Tuning a minibinder against the glucose-specific EIIA protein

The target was the glucose-specific EIIA component from Bacillales, a phosphate carrier in the bacterial phosphotransferase system (PTS) for sugar uptake. The site on it spanned strands, loops and short helices, and mixed hydrophobic side chains with histidines and acidic residues.

Target sequence: MFKNLFGKKNDVDKEIEITSPLNGKYVKLEDIPDPVFAEKMMGEGFGVDPTDGEVVAPVAGTVMQVFPTNHAVGIKTNNGLEVLIHIGLETVAMEGKGFEGHVSEGDKVEKGDKLVTFDMDLVKSEANSTISPVIITNSDVLESFDLKEVTDLDRADTVVASASIK

The starting design, a helical minibinder of 67 residues: ETTLERLLKFDSDSTIMITALLFGLKKYVENKSESVKKSYDKLNKKYYSGEYDVKKLKKEIRKLINQ

Folding the sequences together gives this model.
Amino acid sequence: MFKNLFGKKNDVDKEIEITSPLNGKYVKLEDIPDPVFAEKMMGEGFGVDPTDGEVVAPVAGTVMQVFPTNHAVGIKTNNGLEVLIHIGLETVAMEGKGFEGHVSEGDKVEKGDKLVTFDMDLVKSEANSTISPVIITNSDVLESFDLKEVTDLDRADTVVASASIK
Amino acid sequence: ETTLERLLKFDSDSTIMITALLFGLKKYVENKSESVKKSYDKLNKKYYSGEYDVKKLKKEIRKLINQ
Repeated sequence: MFKNLFGKKNDVDKEIEITSPLNGKYVKLEDIPDPVFAEKMMGEGFGVDPTDGEVVAPVAGTVMQVFPTNHAVGIKTNNGLEVLIHIGLETVAMEGKGFEGHVSEGDKVEKGDKLVTFDMDLVKSEANSTISPVIITNSDVLESFDLKEVTDLDRADTVVASASIK
Repeated sequence: ETTLERLLKFDSDSTIMITALLFGLKKYVENKSESVKKSYDKLNKKYYSGEYDVKKLKKEIRKLINQ
């Protein structure tokens, strides 16, 4: 009873603020050097050019997928937004080398909860790029996706985008 | 058009396609039979254990979704 009565105002909130999951610099989606992301084949989003290897939850929700190699993590928000954090580019080929996972599928997370740590120097030397896309993978549900005018990103603090659901 | 359908049409050999295709396939199989889910699990293990041929993965996915 209490939860049903309580959950109306904010819990059906169609607007979610997406913070940066990494410290670094903002990268426009179209400037990410891989066409799968830059041509929006995975959806709307942005990139981060990171300065360190700590990856945290950019939104609150439930971990919906952790890739076996820990190079990508998906979070589903309570209102149904699906956010994928992909660490670096072509990092699946590293087969998990230099990546450490801190969450499992089904885990509840809050903004700033640690998801993955990775070896920056190893990714720079063995992958195509450290630029890390943050993608709304169910972008068909979006009513709007509003990117903020930001350059320097502090993880879990800088709001990079606001997304609203139809 | 689903993400999986869009990716199947997209012409790229980037290893990002492996991640993207398997992500899209996972979403597709969520409401399918256990047999289909087991087929997904086999592909997922194969392609995360070092198989990176995007064309081959697309063929295997097309077979799975058309069965």

Every structure and binding outcome here came from computation, not from experiment. Each mutant was made from the best design so far, the current lead, and compared with it.

The first mutant combined S14K and T15N. Binder S14, in the loop before helix 2, hydrogen-bonded to target D34, while T15, in that helix, only grazed target E90 and V92. The pair was predicted to make the binder bind worse. Both new residues contacted E90, with N15 hydrogen-bonding to it, but the bond to D34 was gone, as was one from binder R6 to the backbone of target M41. Those losses may have outweighed the gains, though neither change could be blamed alone.

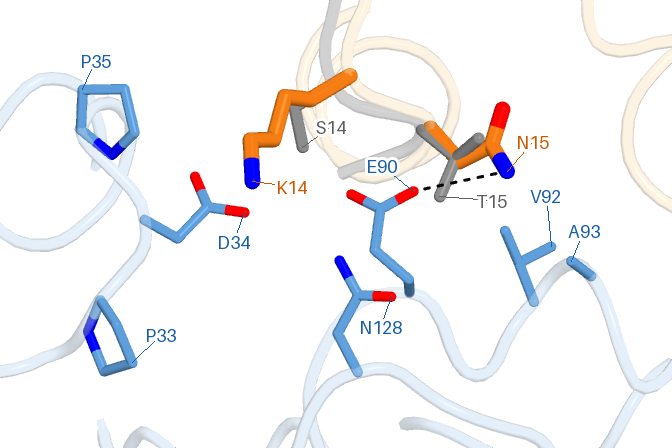
S14K and T15N near target D34 and E90, with old side chains gray, new ones orange and target residues blue. Throughout, dashed lines are the polar contacts of just the one model drawn; some don't hold up in repeat predictions, and the text doesn't count them.

Next came F10Y with Y52K, both in binder loops. F10 rested against target P35, V36, E39 and M41, and Y52 lay on target V92 and A93 while hydrogen-bonding to E95. Following these changes, the modelled complex was about equally stable, and the starting design stayed the lead. Y10 lost P35 but added a hydrogen bond to E39, and K52 kept only V92. Either both changes mattered little or their effects cancelled.

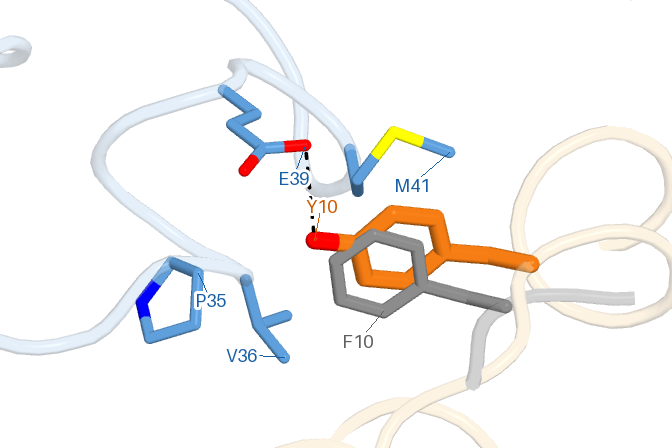
F10Y beside target P35, V36, E39 and M41.

I16T changed a helix 2 residue that touched target D34, V36, F37, H86, L89 and E90. For this variant, the predicted strength of binding grew, and it became the current lead. T16 stayed against V36 and F37 and formed a hydrogen bond to D34, while binder T15 gained hydrogen bonds to E90. A small polar side chain probably suited this partly acidic spot better than the purely hydrophobic isoleucine.

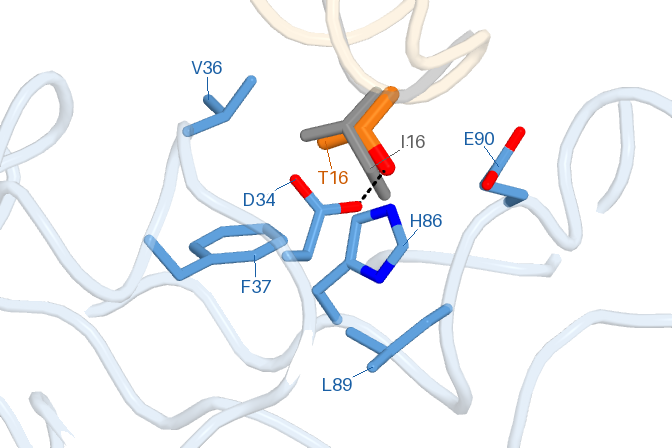
I16T among target D34, V36, F37, H86, L89 and E90.

F10T and T15F together replaced the binder ring lying across target P35, V36, E39 and M41 and the threonine bonded to target E90. With both, the binder was expected to bind far less avidly. T10 reached only M41, and F15 leaned on target E90 and A93 without hydrogen bonding. Giving up hydrophobic coverage and polar bonds at once could explain the size of the drop.

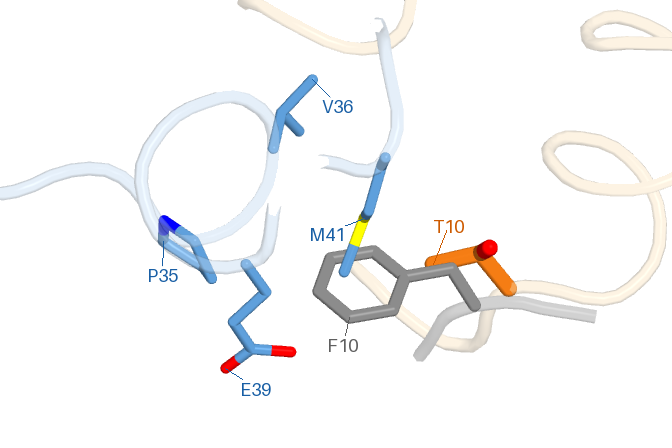
F10T with target P35, V36, E39 and M41.

T19Q lengthened a helix 2 residue that sat against target F67 and H71 and hydrogen-bonded to the latter. Carrying it, the binder was impaired in predicted binding relative to the current lead. Q19 bonded to target H71 and H86 but left F67, and the backbone of binder T15 lost its bond to target E90. A larger side chain here may have disturbed the seating of the helix.

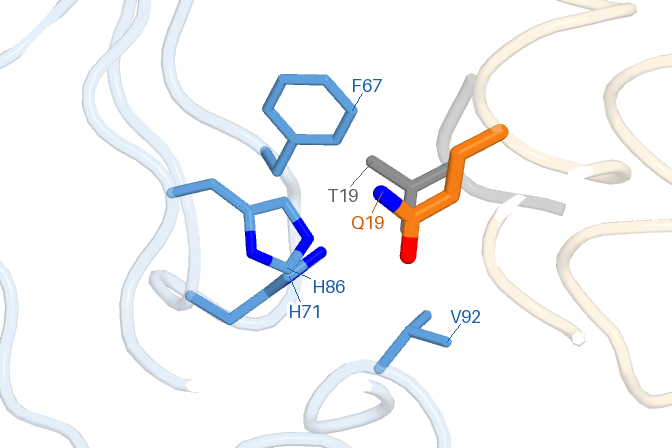
T19Q near target F67, H71, H86 and V92.

S14Y put an aromatic ring in place of the binder serine that hydrogen-bonded to target D34. In the model, this made the binder bind worse. Y14 lay against target D34, P35 and E90 but made no hydrogen bond. As with lysine earlier, added surface contact apparently did not make up for the serine's short polar link.

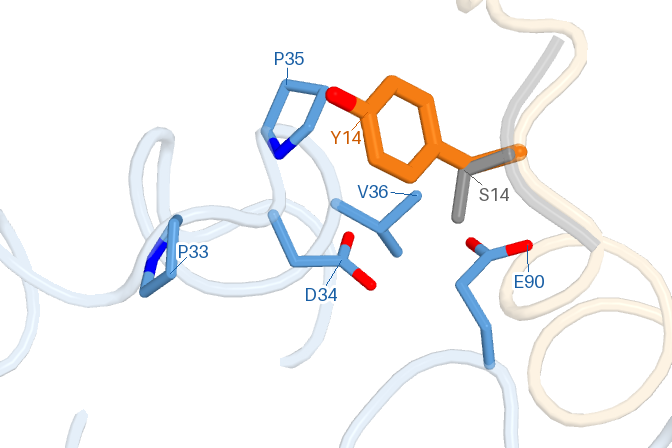
S14Y alongside target D34, P35 and E90.

G24F added a side chain at a helix 2 position that had no lasting contact with the target. Following the change, the complex was computed to be more stable, and G24F joined I16T in the current lead. The ring settled on target M42 and T137. Binder L7 picked up target M41, although R6 lost its hold there. Phenylalanine likely filled space that glycine had left empty, and it may also have steadied the helix, since glycine is a poor helix former.

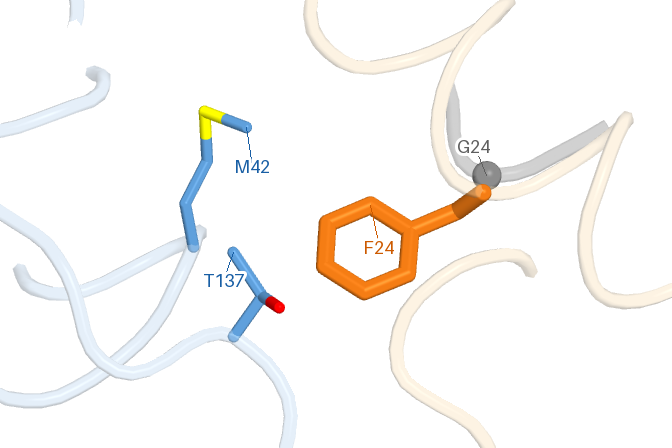
G24F next to target M42 and T137.

A20V and K26W were tried together on helix 2, where A20 touched target M42 and K26 formed a salt bridge with target E105. The computed strength of binding shrank. V20 still met M42, while W26 lay on target M64 and Q65 with no charge to offer E105. The lost salt bridge was a plausible cause, but so was fitting a branched valine where alanine had been.

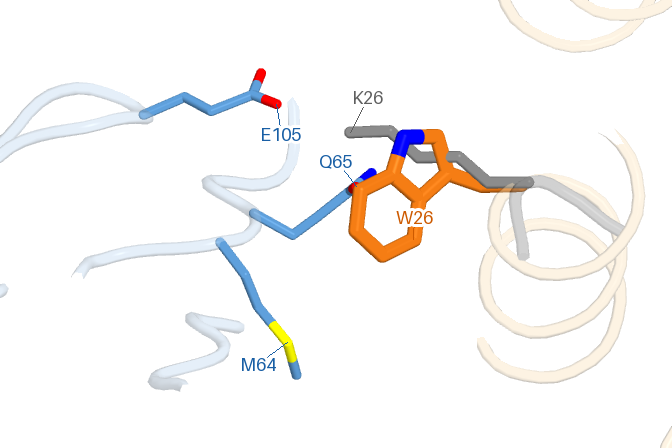
K26W near target M64, Q65 and E105.

F10L swapped the binder's ring over target P35, V36, E39 and M41 for a smaller hydrophobic side chain. The prediction was that this binder might well bind less avidly. L10 held on to V36 and M41 but no longer reached P35 or E39. Hydrophobicity alone seemed insufficient on a patch that a broad, flat ring could span.

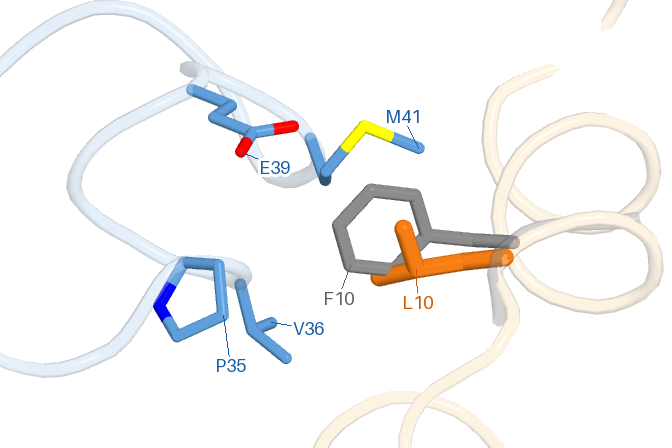
F10L beside target P35, V36, E39 and M41.

Y48D replaced a helix 3 tyrosine that rested on target F67, P68 and V92. Carrying it, the binder was essentially unchanged in predicted binding, and the lead kept its tyrosine. D48 touched only P68. The contacts did not explain why losing so much packing cost so little.

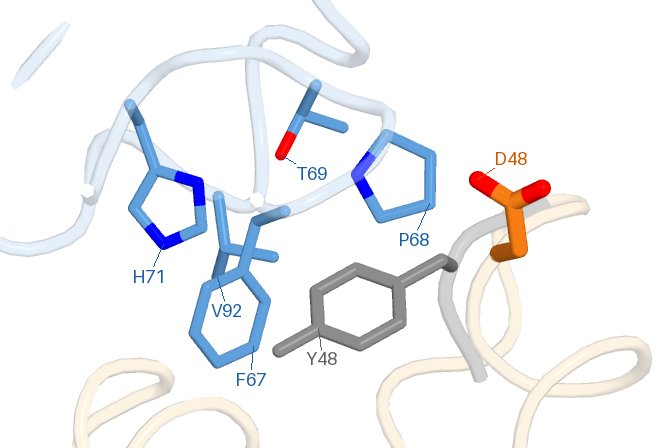
Y48D with target F67, P68, T69, H71 and V92.

Another helix 3 mutant paired S39Q with Y48F. Binder S39 made no consistent contact with the target, while Y48 lay on target F67, P68 and V92. The changes were predicted to make the binder bind better, and both entered the current lead. F48 kept the tyrosine's partners and added target T69 and H71, while Q39 stayed out of the interface. Removing the hydroxyl may have let the ring sit more snugly, but glutamine could also have helped by favoring the helix, and neither change was tested alone.

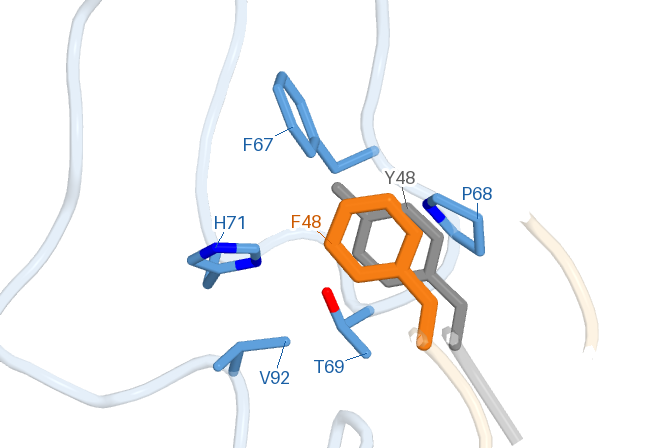
Y48F with target F67, P68, T69, H71 and V92.

F10K brought a positive charge to the binder position covering target P35, V36, E39 and M41. Following this change, the modelled complex was less stable. K10 touched only M41 and formed no salt bridge with E39. A nearby opposite charge did not guarantee a pairing, and the flexible lysine probably could not replace the ring's packing.

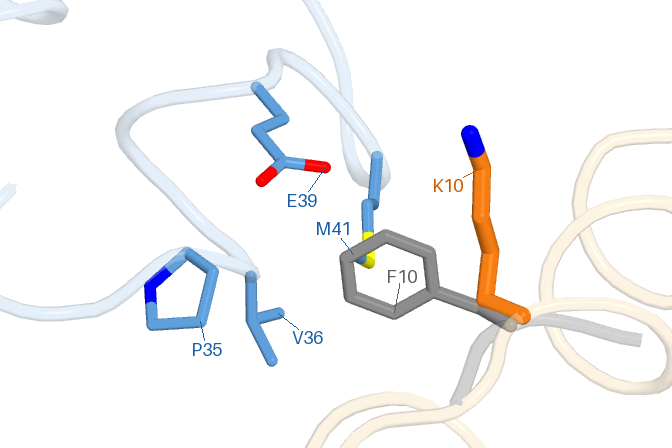
F10K near target P35, V36, E39 and M41.

K26R exchanged one basic residue for another where the binder leaned on target Q65 and paired with E105. For this variant, the predicted strength of binding persisted, and the lead retained lysine. R26 reproduced both interactions, suggesting that either long, positively charged side chain could serve.

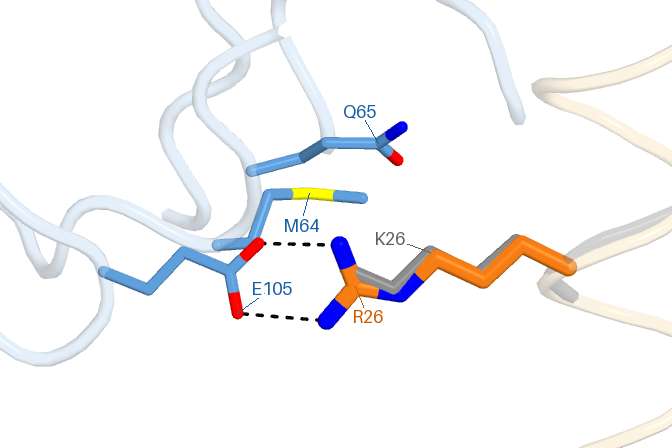
K26R beside target M64, Q65 and E105.

T19H came with G50K. Binder T19 contacted target F67 and H86 and hydrogen-bonded to H71, whereas G50 merely brushed target E95. With these changes, the binder was expected to bind much less avidly. H19 bonded to both target histidines and reached V92, and K50 still hardly met E95. However, binder T15 lost its backbone bond to target E90, and binder Y52 lost its bond to E95. The T15 loss echoed T19Q and hinted at crowding, though removing the glycine may also have strained the backbone near Y52.

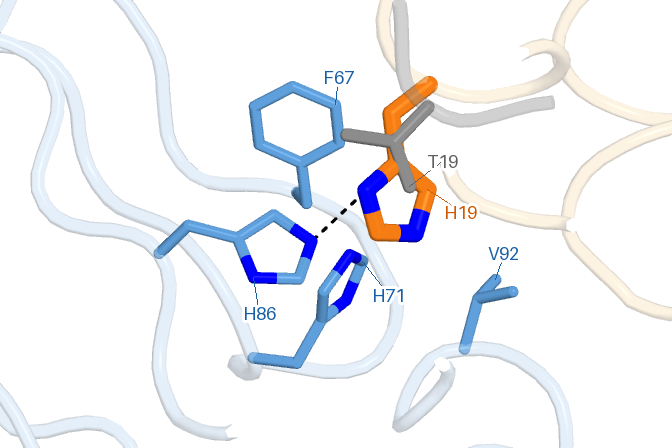
T19H among target F67, H71, H86 and V92.

T16N altered the binder threonine that hydrogen-bonded to target D34 and nestled against V36 and F37. Carrying asparagine, the binder was about level with the current lead in computed binding, so threonine stayed. N16 preserved those contacts, reached target L89 and bonded to the backbone of E90. The extra contacts brought no clear gain, perhaps because burying an amide also costs it hydrogen bonds to water.

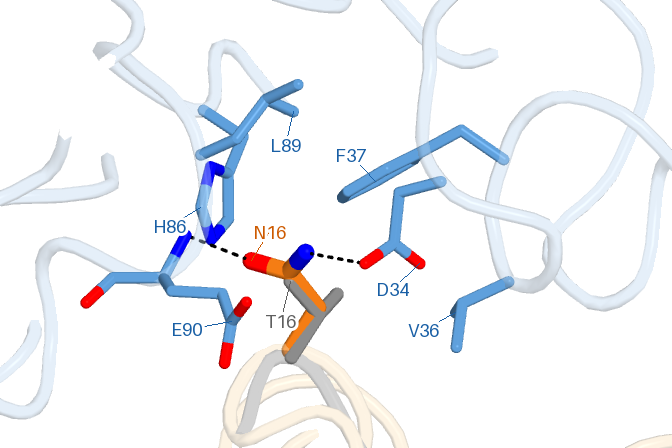
T16N near target D34, V36, F37, L89 and E90.

R6W changed a helix 1 arginine that by then only skimmed target M41. The model had it making the binder bind worse. W6 was just as marginal against M41, and no other contact shifted, so the contacts left this result unexplained.

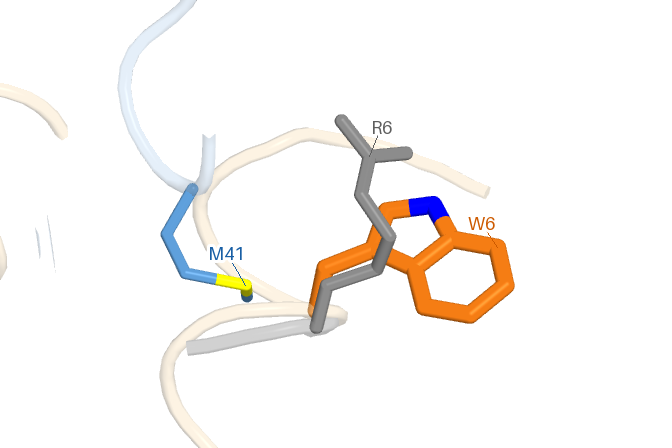
R6W next to target M41.

T16D placed an acid at the binder position that bonded to target D34 and touched V36 and F37. Following the change, the complex was predicted to be about equally stable, and the lead was kept. D16 sat close to the like charge of D34, but it hydrogen-bonded to target H86 and the backbone of E90, which may have offset the repulsion. Small size and polarity thus seemed more important here than any particular bond to D34.

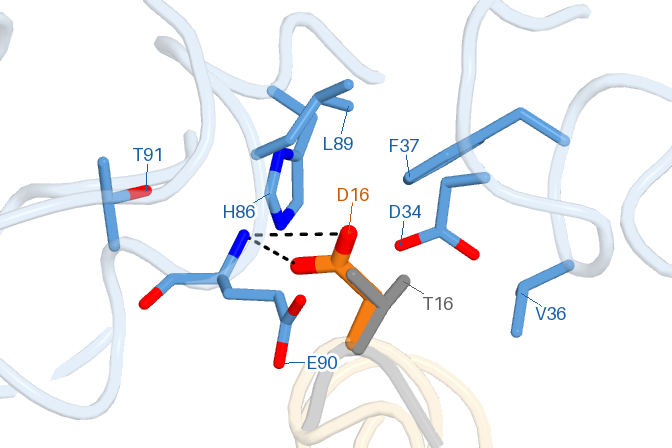
T16D among target D34, V36, F37, H86 and E90.

The best design overall carried I16T, G24F, S39Q and Y48F. It was predicted to bind far better than the starting design, and its interface was modelled with confidence.

Final sequence: ETTLERLLKFDSDSTTMITALLFFLKKYVENKSESVKKQYDKLNKKYFSGEYDVKKLKKEIRKLINQ

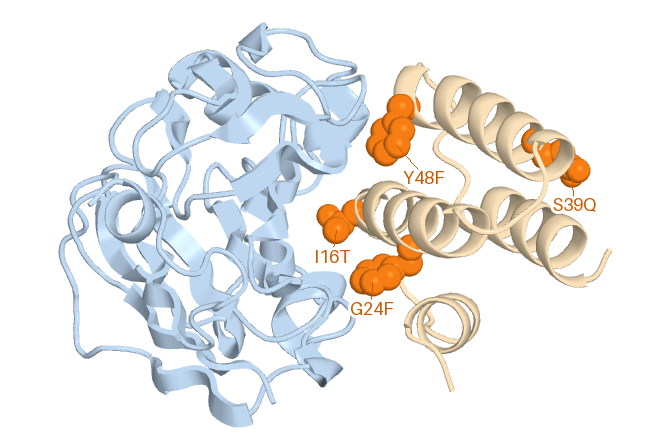
The final complex, with the target pale blue, the binder pale orange and the side chains changed by I16T, G24F, S39Q and Y48F as orange spheres.

Taken together, the predictions favored a binder whose second helix carried most of the interface, with aromatic rings covering the target's hydrophobic patches. Binder F23 lay over target F67 and L84, and F24 covered target M42 and T137. Binder position 10 did best with a ring across target V36 and M41: tyrosine appeared tolerable, while mutants with leucine, lysine or threonine fell behind. Phenylalanine at binder position 48 belonged to the best design, though the evidence for needing a ring there was weaker.

Around target D34, H71, H86 and E90, the predictions favored compact polar side chains on the binder: serine at 14, threonine at 15 and 19, and threonine, asparagine or aspartate at 16. Farther along the helix, lysine or arginine at 26 paired with target E105, and the untested K27 paired with target E82. The changes to avoid, by these predictions, were added bulk at binder positions 14 and 19, loss of the ring at 10 and tryptophan at 6. Larger residues at 15 and 20 and tryptophan at 26 were also suspect, although each was tried only alongside another change.